# Single changes to a nanobody modelled against a NIPSNAP family protein

The starting design was a 124-residue nanobody (VHH), modelled against a helical surface of a NIPSNAP family protein from Bowmanella denitrificans. All structures and binding effects described here were computational predictions, not experimental findings. Residues were numbered sequentially along each chain, without an antibody numbering scheme.

Target sequence: MTITCFIRYRLDPAKLDSFRLYAQNWAQIIPACGGQLVGYFLPYEGCNVEGFGLISFASLAEYEAYRQRLKQDPAAKQNFKFAQQEGFILAEYRTFLEAEAQSYLSLVSAGQANDCRHL

Starting nanobody sequence: QVQLVESGGSLVQPGGSLRLSCAASGRTFSNFVMGWFRQAPGKEREFVAAINSGSGSTNYADSAKGRFTLSRDNTKNTVYLQMNSLKPDDTAVYYCAATLPLPKYSRASDWAYWGQGTQVTVSS

A model of the two together, with the target as the first chain:
């Protein structure tokens, strides 16, 4: 079963470039801390104040272990400090969802899906 | 775990040259800013040089401009500081450091990872 942490951000629309940098930094940090980053999504057309981050885990227990690794990771601390100092995130809402298995495509299988056989 | 390991520090004569290396391990740093700080006895740790990810653009402290050259080899996860025309005032412990590509990184508190340092001594 795959659990997806669905993060909705309310953003300062004058500071979207800072949110873009924030999201790019998470692409390096989240996998190193054990999260399967699905992606970050920025405002494009229509609403200009909402962004999204989606990160998948095998369980809530793995999510909690991931949170502990983030708290200790120096790069994660610097990215959180950046957000706090720049103030581009006005609010953050997290929802934990079950990924429906037949519609969910894992990036691990994007080329060859044979690695699960080795385990 | 993440480690930054400096090498190449030694005793040199004024006017001499020295090349410092910093090997990073435990994480790929190709998308990180890499750089050098130094600390002389009784002084605060001061910025020397940084090299950005991607473009490889460099920034130097005024004391280093024209004499020091910073480069990186992302395939080896390593940065190099070539120091020429060394002066006694360059005597310090030199620290390799790494941080995210953030808007500001000239202060030591803006840097996430640190090496243990390598001693450079310039005296006759």
């Amino acid at each position: 079963m795959t659990i997806t942490c669905f993060i909705r951000y309310r953003l300062d629309p004058a500071k979207l470039d800072s949110f873009r940098l924030y999201a790019q930094n998470w692409a390096q940090i989240i996998p190193a801390c054990g999260g399967q980053l699905v992606g970050y999504f920025l405002p494009y057309e229509g609403c200009n104040v909402e962004g999204f981050g989606l990160i998948s885990f095998a369980s809530l227990a793995e999510y909690e272990a991931y949170r502990q690794r983030l708290k200790q990771d120096p790069a994660a601390k610097q990215n959180f400090k950046f957000a706090q100092q720049e103030g581009f995130i006005l609010a953050e809402y997290r929802t934990f969802l079950e990924a429906e298995a037949q519609s969910y495509l894992s990036l691990v299988s994007a080329g060859q899906a044979n690695d699960c056989r080795h385990l | 775990q993440v480690q930054l390991v400096e090498s190449g520090g030694s005793l040199v004569q004024p006017g001499g040259s020295l090349r410092l290396s910093c090997a990073a391990s435990g994480r790929t740093f190709s998308n990180f800013v890499m750089g050098w700080f130094r600390q002389a006895p009784g002084k605060e740790r001061e910025f020397v040089a940084a090299i950005n990810s991607g473009s490889g653009s460099t920034n130097y402290a005024d004391s280093a401009k024209g004499r020091f050259t910073l480069s990186r080899d992302n395939t080896k996860n390593t940065v190099y500081l070539q120091m020429n025309s060394l002066k006694p005032d360059d005597t310090a412990v030199y620290y390799c450091a790494a941080t995210l590509p953030l808007p500001k990184y000239s202060r030591a508190s803006d840097w996430a990872y640190w090496g243990q340092g390598t001693q450079v001594t310039v005296s006759s």

CDR3 supplied most of the starting contacts. Its L100 lay among target N25, I29, A75, Q78 and N79, while L102 and P103 rested against target F82. Binder S109 made a backbone hydrogen bond to target Q78, A112 met target P74, and Y113 covered target P74 and A75. From CDR1, R27 formed a salt bridge with target D73, and N31 and F32 leaned on target Q28 and A75, respectively.

Each design carried one change to the best sequence so far, called the parent.

## 1. A to I at position 112

Changing A to I at position 112, in CDR3, gave a design predicted to bind better than the parent. The alanine had reached only target P74, whereas isoleucine also met A75 and Q78, probably because its larger nonpolar side chain covered more of this helix. Binder R27 gained contact with target A32, and binder F29 with target Q28 and I29, although Y113 lost target A75. This design became the parent.

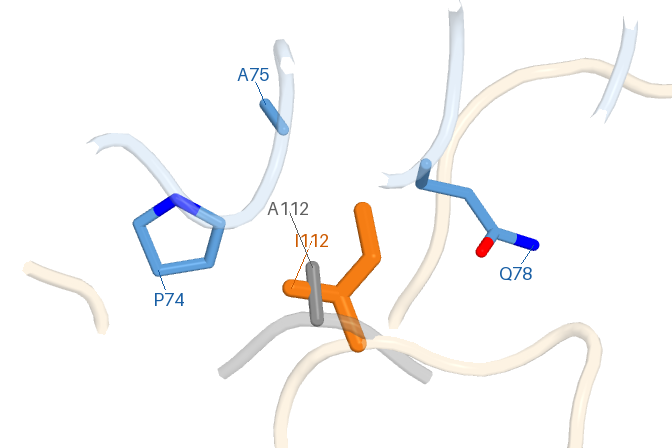
A to I at position 112 beside target P74, A75 and Q78, with the old side chain gray, the new one orange and target residues blue. Each close-up shows one of several predicted models, with close polar atoms joined by dashes; the text goes by what most predictions agree on, which may be fewer bonds.

## 2. G to R at position 54

In simulations, the design with G to R at position 54 was predicted to bind about as favorably as the parent. This CDR2 glycine had made no lasting contact, and arginine only grazed target Q24. Binder F32 picked up target A75, but the contacts R27 and F29 had just gained disappeared. The parent was retained.

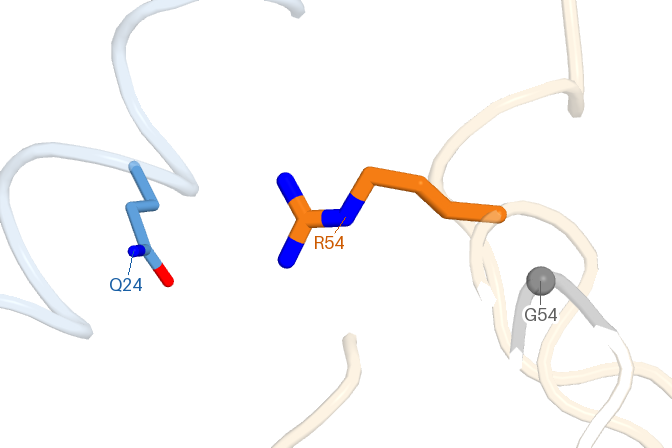
G to R at position 54, shown with target Q24.

## 3. W to Y at position 111

With W changed to Y at position 111, in CDR3, predicted affinity came out even with the parent's. Neither aromatic side chain engaged the target consistently, which probably explained the tolerance. Tryptophan was kept.

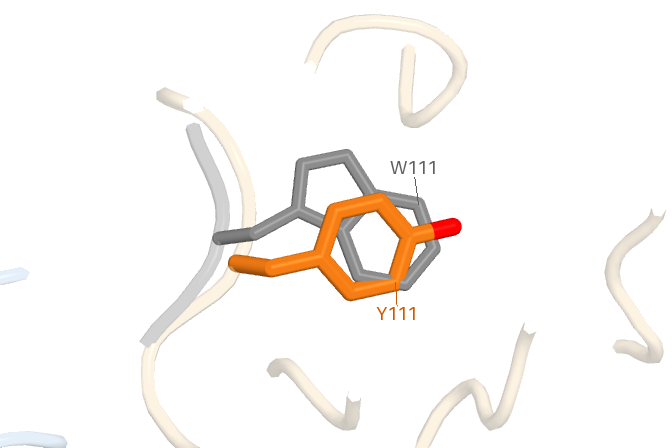
W to Y at position 111, with no target residue near enough to draw.

## 4. R to M at position 107

The design with R to M at position 107, in CDR3, was computed to bind worse than the parent. Arginine had brushed target Q85, and methionine lost even that contact. CDR1 contacts shifted just as in design 2, where binding was predicted to hold, so the missing charged side chain was the likelier cause. The change was discarded.

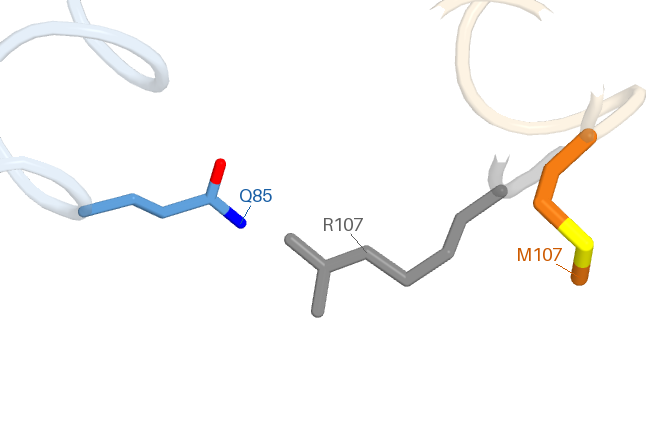
R to M at position 107, shown with target Q85.

## 5. D to H at position 110

In the modelled complex, the design with D to H at position 110, in CDR3, was predicted to bind less favorably than the parent. Aspartate had lightly touched target Q78 and Q85, while histidine made a backbone hydrogen bond to Q78. An added bond did not explain the decline, though the small acidic side chain may have suited the loop better. Aspartate stayed.

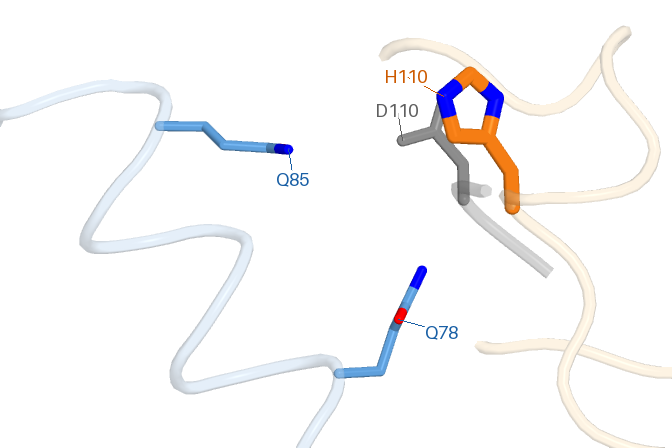
D to H at position 110, shown with target Q78 and Q85.

## 6. Y to L at position 113

Changing Y to L at position 113, in CDR3, put predicted affinity far behind the parent's. Tyrosine had rested on target P74, and leucine failed to keep the contact. Backbone hydrogen bonds from binder P101 to target N25 and binder S109 to target K81 also vanished. Aromatic rings pair well with proline, and this ring may have helped seat the whole loop. The parent stood.

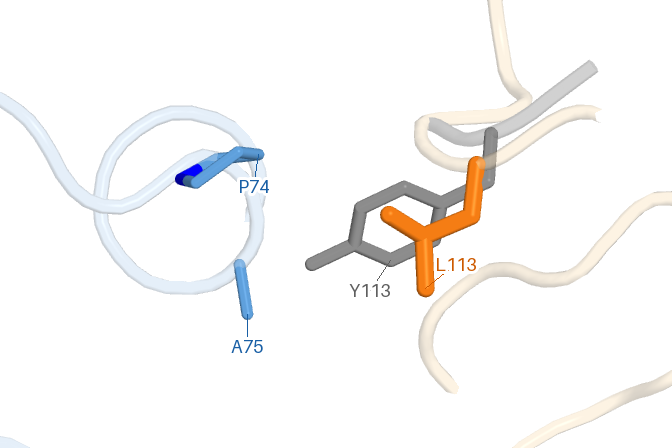
Y to L at position 113, shown with target P74 and A75.

## 7. F to I at position 29

The design with F to I at position 29, in CDR1, was predicted to bind worse than the parent. Phenylalanine had lain against target Q28 and I29, but its replacement held neither, and binder P101 lost its backbone bond to target N25. The shorter, branched side chain may have supported CDR1 less well. It was not kept.

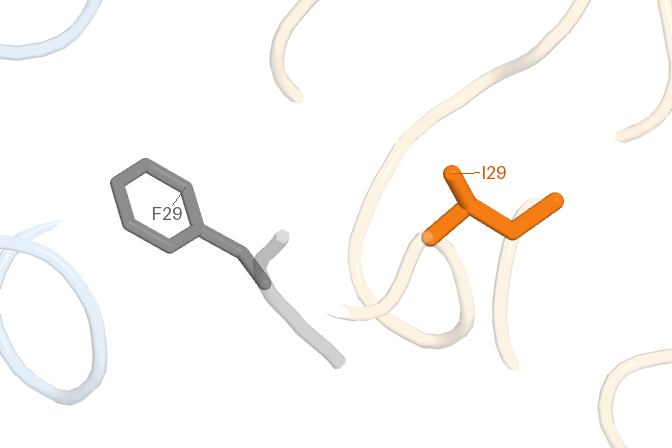
F to I at position 29, with the old binder laid onto the new pose and no target residue near enough to draw.

## 8. S to Y at position 109

In simulations, S to Y at position 109, in CDR3, made predicted binding less favorable than the parent's. The serine's backbone hydrogen bond to target K81 gave way to a glancing contact, and binder P103 drew away from target L21. The bulky ring probably disturbed the loop's fit, and serine was retained.

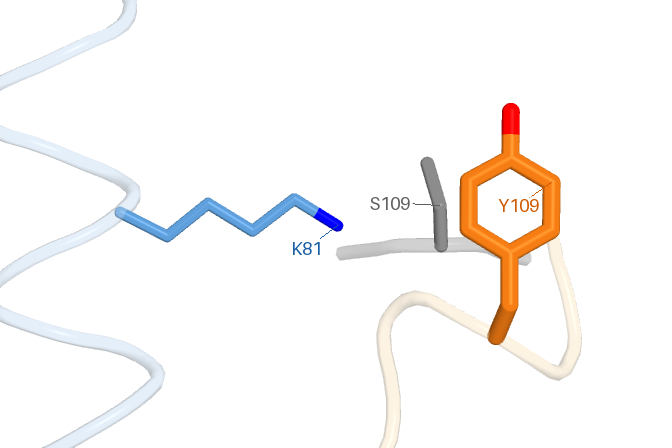
S to Y at position 109, shown with target K81.

## 9. K to R at position 104

With K changed to R at position 104, in CDR3, computed affinity was level with the parent's. Lysine had found no regular partner, whereas arginine formed a salt bridge with target E86. Exposed charge pairs often add little because water competes for both partners, as may have happened here. The parent was unchanged.

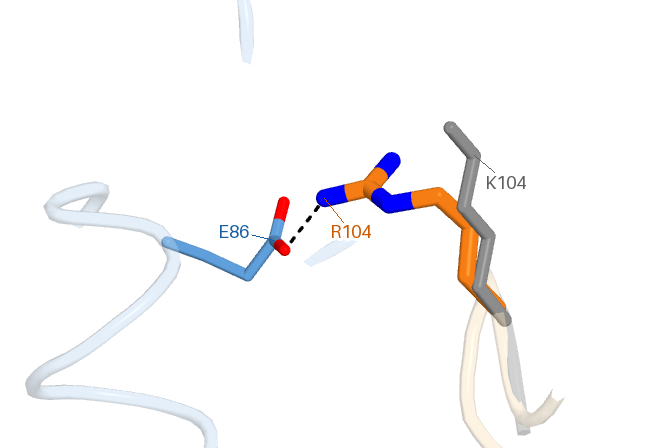
K to R at position 104, shown with target E86.

## 10. L to S at position 100

The design with L to S at position 100, in CDR3, was predicted to bind worse than the parent. Leucine had filled the space among target N25, I29, A75, Q78 and N79, while serine only skimmed N25 and A75. The small polar side chain probably left this central site underfilled. Leucine stayed.

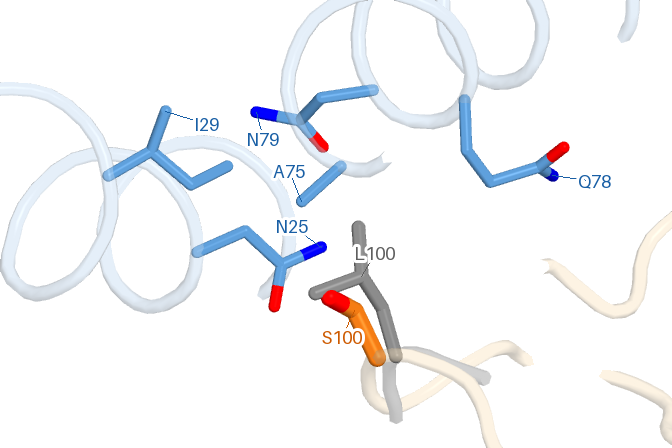
L to S at position 100, shown with target N25, I29, A75, Q78 and N79.

## 11. P to N at position 101

In the modelled complex, the design with P to N at position 101, in CDR3, was expected to bind more favorably than the parent. Asparagine kept the proline's backbone hydrogen bond to target N25 and added another to the same residue. Its amide, able to donate and accept hydrogen bonds, plausibly suited this polar partner. Binder F32 gained target Q28, while R27 lost target A32 and F29 lost target Q28 and I29. This design became the parent.

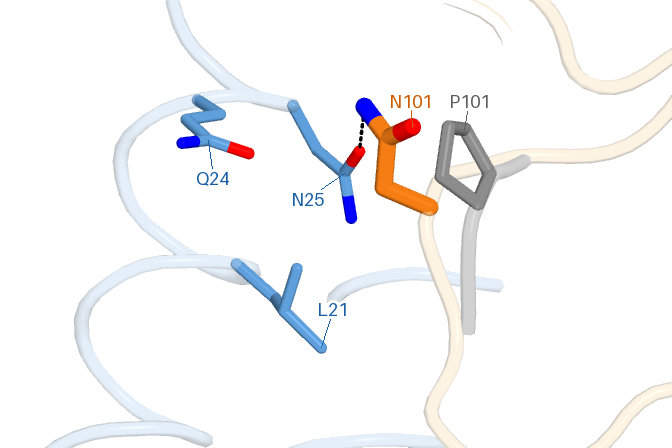
P to N at position 101, shown with target L21, Q24 and N25.

## 12. G to R at position 54

On this parent, G to R at position 54 left predicted affinity about even. Arginine again brushed target Q24, where the CDR2 glycine had made no contact. Binder N101 lost its added hydrogen bond to target N25 and I112 lost target P74, at no clear cost. The change was set aside.

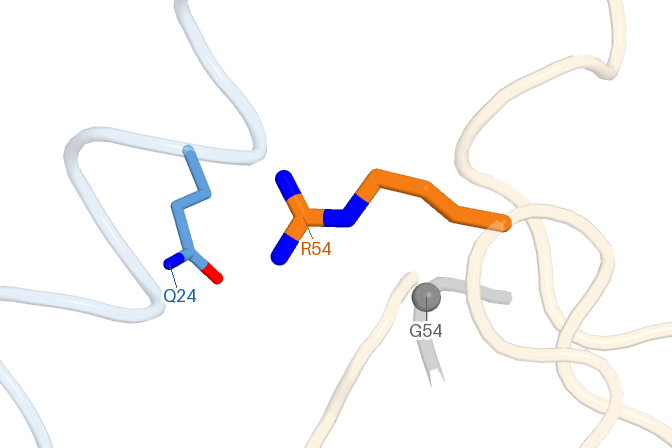
G to R at position 54, shown with target Q24.

## 13. N to G at position 31

The design with N to G at position 31, in CDR1, was computed to bind better than the parent. Asparagine had pressed against target Q28 and made a backbone hydrogen bond to it. Glycine scarcely reached Q28, and binder F32 also lost that contact. These losses did not explain the gain, although glycine may have relieved backbone strain. This design became the parent.

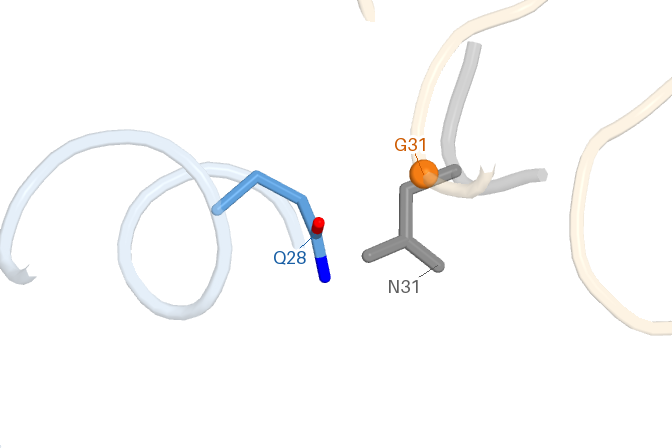
N to G at position 31, shown with target Q28.

## 14. T to I at position 99

In simulations, the design with T to I at position 99, in CDR3, was predicted to bind less favorably than the parent. Both side chains only grazed target Q78. Binder L100 gained a backbone hydrogen bond to Q78 and L102 came to rest against it, so the contacts gave no reason for the decline. Threonine was kept.

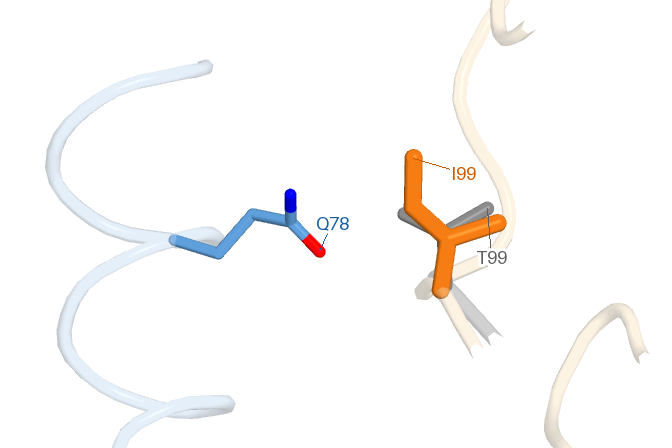
T to I at position 99, shown with target Q78.

## 15. G to R at position 54

With G changed to R at position 54 on the parent carrying G31, predicted affinity fell behind. The CDR2 glycine had again made no contact, and arginine now grazed target Q28. Binder N101 lost its added bond to target N25, but that had also happened in design 12, leaving the difference unexplained. The parent was retained.

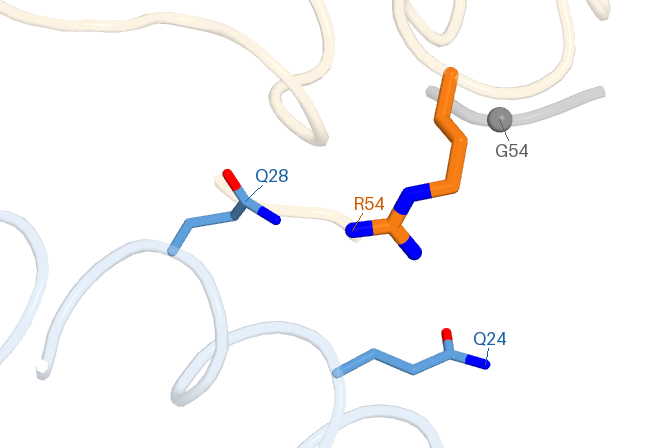
G to R at position 54, shown with target Q24 and Q28.

## 16. K to R at position 104

On the same parent, K to R at position 104 was predicted to give equivalent binding. Neither CDR3 side chain held a target contact, and the salt bridge to target E86 from design 9 did not recur, suggesting a dispensable pairing. Lysine stayed.

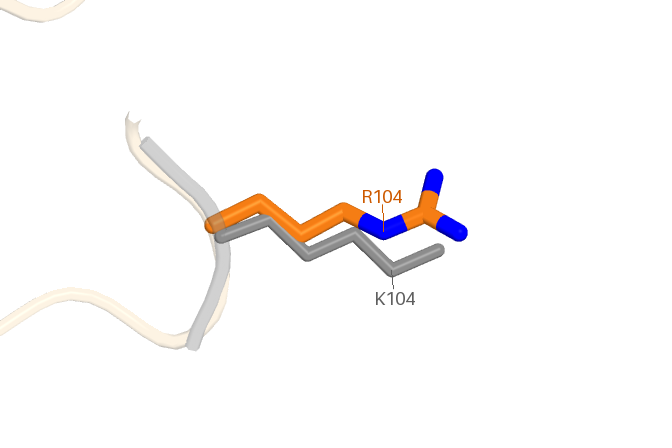
K to R at position 104, with no target residue near enough to draw.

## The final design and the target's preferences

The best design was design 13, combining A to I at position 112, P to N at position 101 and N to G at position 31. It was predicted to bind far better than the starting nanobody, with moderate confidence in the modelled interface.

Final nanobody sequence: QVQLVESGGSLVQPGGSLRLSCAASGRTFSGFVMGWFRQAPGKEREFVAAINSGSGSTNYADSAKGRFTLSRDNTKNTVYLQMNSLKPDDTAVYYCAATLNLPKYSRASDWIYWGQGTQVTVSS

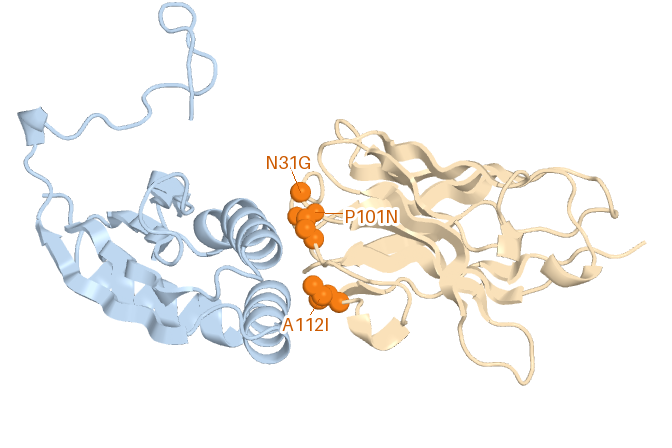
The whole final complex, with the target pale blue, the binder pale orange and side chains that differ from the start as orange spheres.

The predictions favored a CDR3 that laid sizeable nonpolar and aromatic side chains on the target's helices: L100 between target I29 and A75, I112 across target P74, A75 and Q78, and Y113 against target P74. They also favored asparagine at binder position 101, hydrogen bonding to target N25, and glycine at 31. Binder L102 and P103 against target F82, F32 against target A75, and the R27 salt bridge to target D73 completed the interface but were never varied.

The predictions disfavored a small polar residue at binder position 100, a bulky ring at 109, and aliphatic replacements for the rings at 29 and, above all, 113. They also preferred binder T99, R107 and D110 to the alternatives tried, despite their sparse contacts, and gave no reward for arginine at 54 or 104.